Client: Which surface of the target does this nanobody cover?

Consultant: The target is a Roadblock/LAMTOR2 domain-containing protein from Neisseria. The binder covers a patch of hydrophobic side chains bordered by acidic loops and basic helical residues. All the structures and outcomes we discuss are computed predictions about the interface, not measurements.

Client: Here is the target sequence: MRKVVKREMLRNTLDTLHAESKGLTASAIVSIDGLPIVSVLERNIDSSRVGSLSAVLMSLCAQTARLLSCGNFNQMTLQGNQGDVLLMQISDELALVSTAHSNTPMGMILVQLRRAVKEIRRQLGDGE

And here is the starting binder: QVQLQESGGGLVQPGGSLRLSCAASGFTDPILSMSWVRQAPGEGREWVSTILVRIGLIYYADSVEGRFTIARDNVKNTLYLLMDSLKSDDTAVYYCARRTKLPDGSQALYWGQGTQVTVSS

Numbering runs sequentially along each chain, without an antibody scheme. Binder L32 in CDR1 rests against target I32 and D92, while K101 in CDR3 forms a salt bridge with that same D92. Is predicted binding tighter or looser after L32Y/K101L?

Consultant: Much looser, and the binder cannot be placed reliably. Leucine cannot keep the salt bridge, and tyrosine may crowd the target's loops, but either mutation could be responsible. The start remains the incumbent, our best design so far.

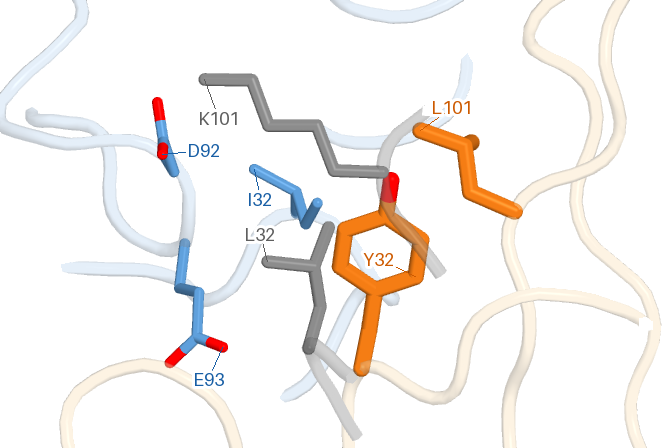
L32Y/K101L beside target I32, D92 and E93, with old side chains gray, new ones orange and target residues blue. Dashes in these pictures mark polar contacts in a single prediction; the text follows the consensus of the predictions, so the two can differ.

Client: Binder S33 in CDR1 hydrogen-bonds to target D33. Is it correct to say that S33V outperforms the incumbent in predicted binding?

Consultant: Incorrect; it underperforms, with no dependable binding geometry. Valine lacks the hydroxyl and adds a branched, nonpolar group, which probably suits this acidic spot poorly.

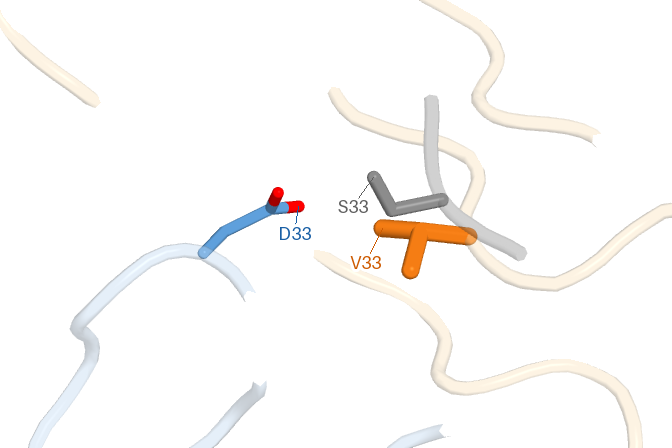
Binder mutation S33V beside target D33.

Client: Binder D29 in CDR1 has no lasting target contact. I55 in CDR2 touches target E93, L94 and L124, with backbone hydrogen bonds to K6 and E93. Where does D29F/I55E stand relative to the incumbent?

Consultant: Ahead in the predictions, so both mutations carry forward. Binder E55 gains a hydrogen bond to target S91 and keeps its packing and the K6 bond, although its charge sits near target E93 and D126. Binder W47 now meets target D33, binder L57 reaches target L10, and binder L52 shifts from target S31 to I37. CDR2's backbone bonds to target E93 disappear.

Glutamate may suit the site because its stem packs while its tip accepts a hydrogen bond. Binder F29 still has no steady partner, but I cannot separate the two contributions.

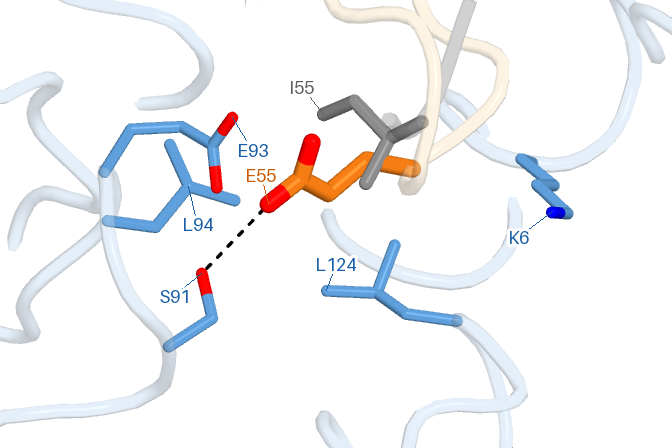
I55E among target K6, S91, E93, L94 and L124.

Client: Binder T50 in CDR2 contacts target L35. R99 in CDR3 lies against target I32 and forms a salt bridge with D33. Is T50F/R99N an upgrade or a downgrade?

Consultant: A large predicted downgrade, leaving the docking uncertain. Asparagine has neither arginine's reach nor its charge, and phenylalanine may be too bulky. Either could explain it.

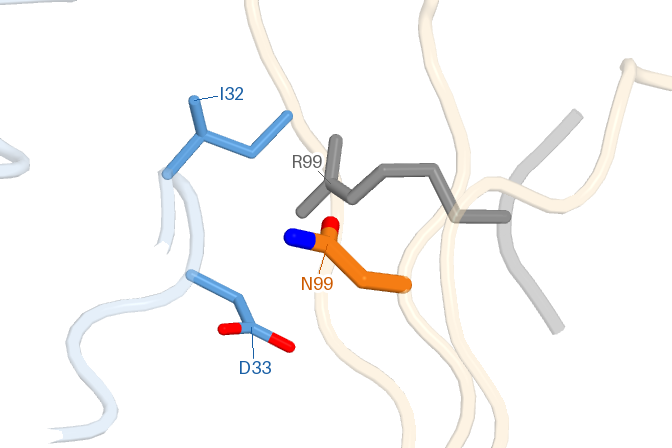
R99N beside target I32 and D33.

Client: Binder G105 in CDR3 only grazes target R66. Tell me whether G105Y leaves predicted binding better or worse.

Consultant: Far worse, and no trustworthy complex emerges. So faint a contact explains little. Perhaps the loop needs glycine's backbone freedom or has no room for a ring.

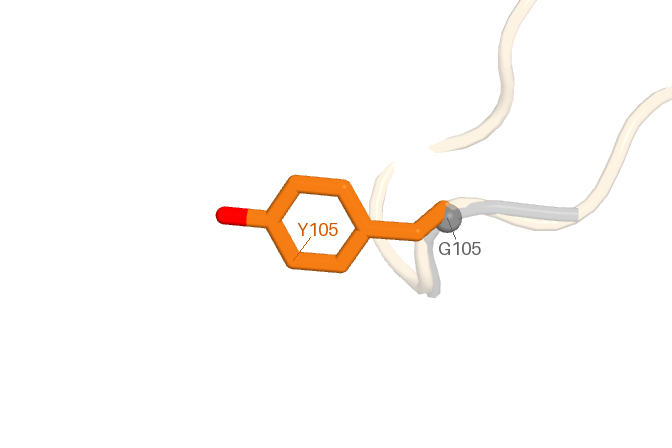
G105Y laid onto the earlier design's pose, with no target residue close enough to draw.

Client: In the incumbent, binder S33 just brushes target D33, and L52 in CDR2 leans on target I37. Is S33D/L52P worth pursuing?

Consultant: No, it is predicted to bind far worse, and its placement is unresolved. Aspartate brings negative charge toward an acidic surface, while proline may distort CDR2 and sacrifice packing. This design cannot tell those effects apart.

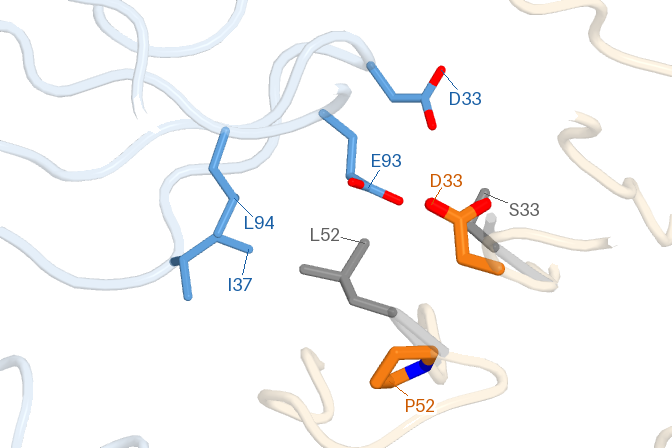
S33D/L52P laid onto the earlier design's pose, with target D33, I37, E93 and L94.

Client: Binder L52 therefore still sits against target I37. Tighter or looser after L52W?

Consultant: Tighter, as modelled, and it joins D29F/I55E in the incumbent. W52 spreads across target S31, L35, I37, E93 and L94, so the broad ring probably fills space that leucine leaves open.

Nearby, binder S33 gains a hydrogen bond to target E93, binder R99 also meets E93, and binder E55 no longer sits close to that like charge. Binder L57 takes over from Y59 against target I37, while binder T50 eases away from target L35.

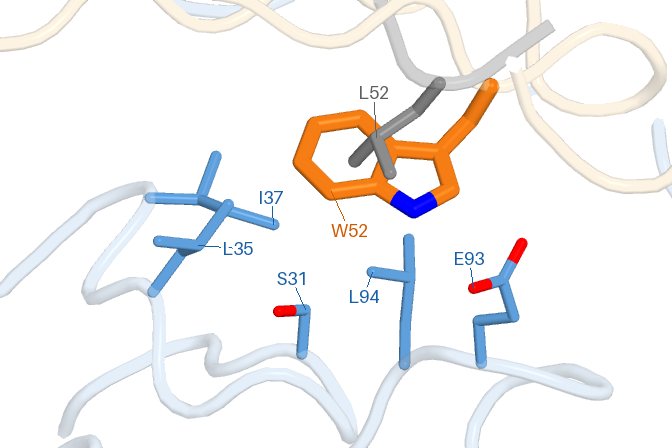
L52W among target S31, L35, I37, E93 and L94.

Client: Binder I58 in CDR2 touches target K3. Is it correct that I58T outperforms the incumbent?

Consultant: Incorrect; predicted performance is on par. Threonine makes no persistent target contact, which suggests that the contact with K3 contributes little. The incumbent keeps I58.

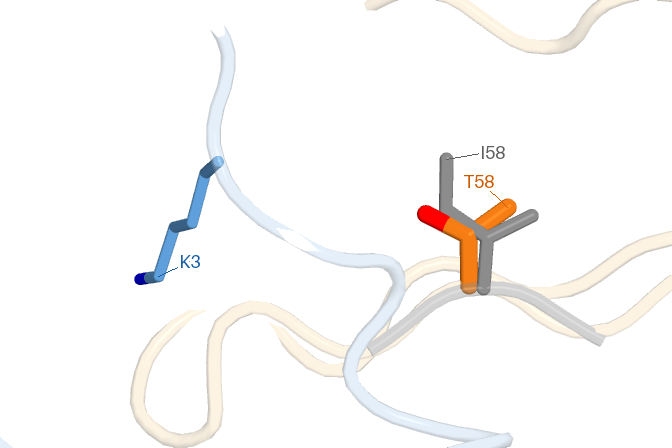
I58T beside target K3.

Client: Binder S33 now hydrogen-bonds to target E93. Where does S33P stand against the incumbent?

Consultant: Far behind in the predictions, without a credible bound arrangement. Proline removes the hydroxyl and constrains the backbone. Together with the valine result, this suggests a need for a small, polar residue here.

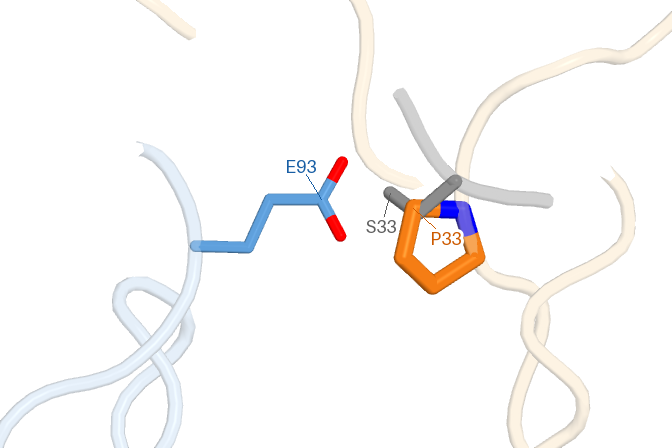
S33P beside target E93.

Client: Binder E55 hydrogen-bonds to target S91, makes a backbone bond with K6, and touches L94 and L124. Its CDR2 neighbour L57 nestles against target R7, L10 and I37. Tell me whether E55T/L57F makes modelled binding better or worse.

Consultant: Far worse, with the geometry too uncertain to assign contacts. Threonine may be too short to reach target S91, and phenylalanine may overfill leucine's space. Neither mutation can take the blame alone.

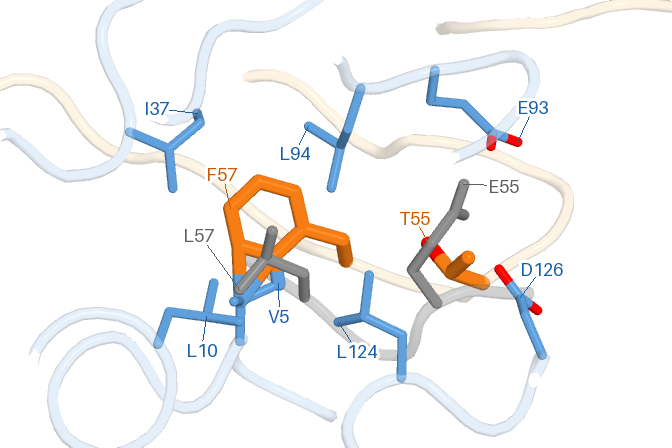
E55T/L57F among target V5, L10, I37, E93, L94, L124 and D126.

Client: Suppose only binder L57 changes, from its place against target R7, L10 and I37. Is L57I an upgrade or a downgrade?

Consultant: A predicted downgrade. Isoleucine contacts target L124 in place of those partners. The two side chains are equal in size and similarly hydrophobic, but isoleucine branches nearer the backbone, so shape probably matters here.

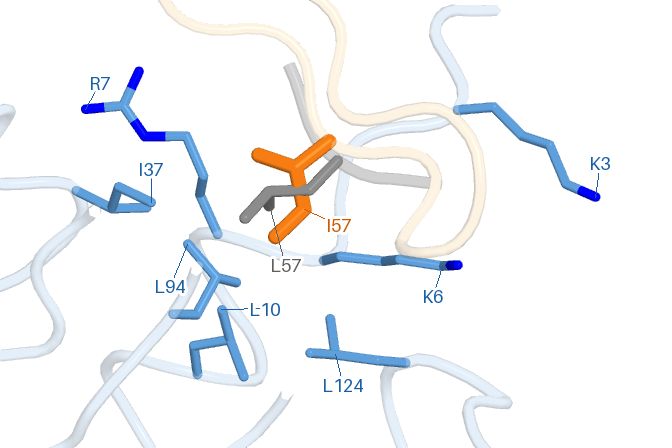
L57I among target K3, K6, R7, L10, I37, L94 and L124.

Client: Binder W52 covers target S31, L35, I37, E93 and L94. Is W52N worth pursuing?

Consultant: No, its computed binding is far worse, and it has no reliable placement. Small, polar asparagine presumably cannot cover this largely hydrophobic patch. That fits tryptophan's advantage over leucine.

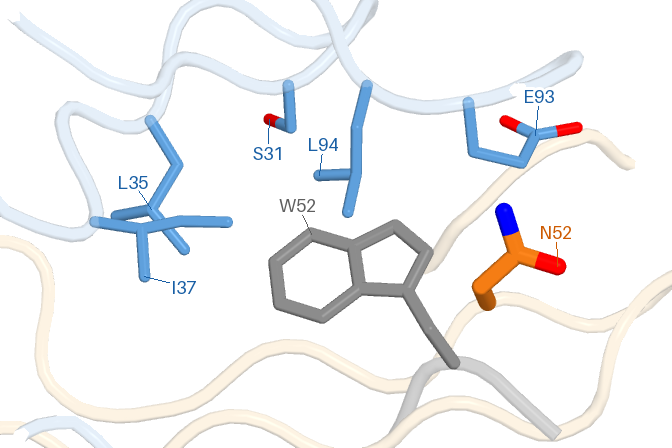
W52N among target S31, L35, I37, E93 and L94.

Client: Binder L32 contacts target D92, and binder T50 only skims target L35. Tighter or looser after L32H/T50I?

Consultant: Much looser, by prediction. Binder H32 touches target D92 and E93, I50 meets target L35, and W52 gains a hydrogen bond to target E93. However, binder W52 loses its packing against target L35, as does K101 against target D92. The new residues may displace more useful contacts, though their separate roles are unknown.

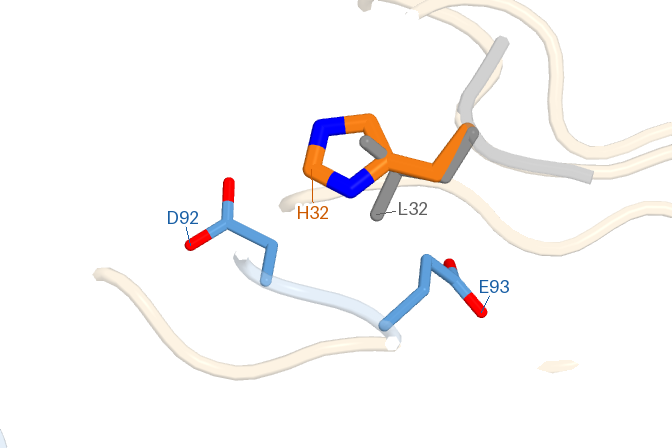
L32H beside target D92 and E93.

Client: Binder S106 in CDR3 makes glancing contact with target R66. Is it correct that S106I outperforms the incumbent?

Consultant: Incorrect; it is predicted to underperform badly. Isoleucine still hardly reaches R66, so the local contact does not explain it. Elsewhere, binder W47 loses target D33, W52 loses target L94, and L57 trades target I37 for L124, while Y59 gains target R7 and I37. An altered CDR3 might shift how the whole binder sits.

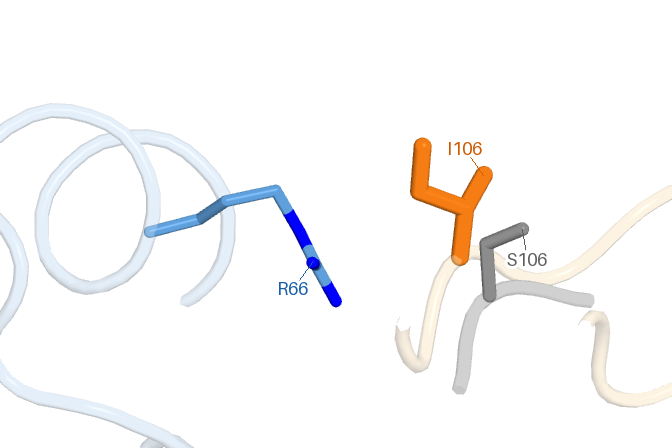
S106I beside target R66.

Client: Binder G56 in CDR2 lightly brushes target K3 and K6. Where does G56D stand relative to the incumbent?

Consultant: Level in predicted binding, so glycine stays. Aspartate forms a salt bridge with target R2 and a backbone hydrogen bond with K6. The charges are complementary, but the cost of shedding water may cancel the gain.

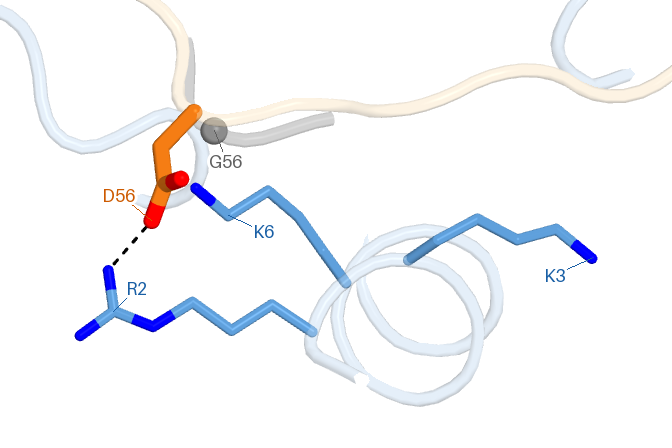
G56D beside target R2, K3 and K6.

Client: Which design ranks highest overall?

Consultant: D29F/L52W/I55E, which is predicted to bind far better than the start, with moderate confidence in its modelled interface. Its sequence is: QVQLQESGGGLVQPGGSLRLSCAASGFTFPILSMSWVRQAPGEGREWVSTIWVREGLIYYADSVEGRFTIARDNVKNTLYLLMDSLKSDDTAVYYCARRTKLPDGSQALYWGQGTQVTVSS

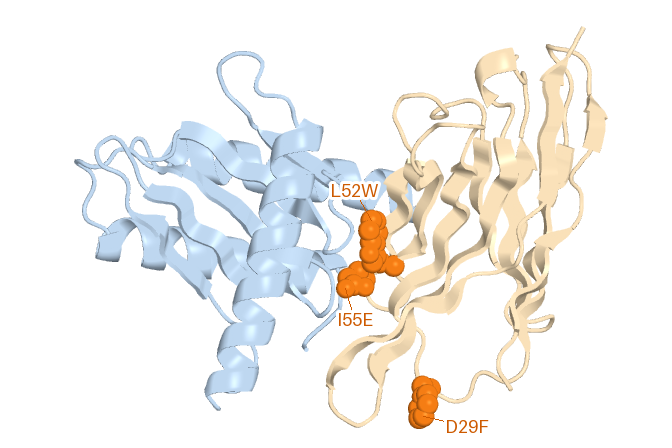
The whole final complex, with the target pale blue, the binder pale orange and the D29F/L52W/I55E side chains as orange spheres.

Client: What does this target want from a binder?

Consultant: The predictions favor a CDR2 that fits the hydrophobic patch closely. That means a broad aromatic at binder position 52 over target L35, I37 and L94, and leucine at 57 against target R7, L10 and I37. Glutamate at 55 reaches target S91, though its benefit is seen only together with D29F. Binder W47 and Y59 add cover over target L35.

Around that patch, they favor polar and positive partners for the target's acidic loops: binder S33 for E93, R99 for D33 and E93, and R54 and K101 for D92, with binder L32 packed alongside. Binder E65 also pairs with target R7, and Q107 bonds to the backbone of target D92. Of this group, only S33 is tested by single mutations.

They disfavor a small polar residue at binder position 52, isoleucine at 57, valine or proline at 33, and bulky replacements at 105 and 106. Paired mutations that remove R99 or K101 also fare badly. Positions 56 and 58 tolerate the changes tried, so a contact gained or lost at that edge need not change predicted binding.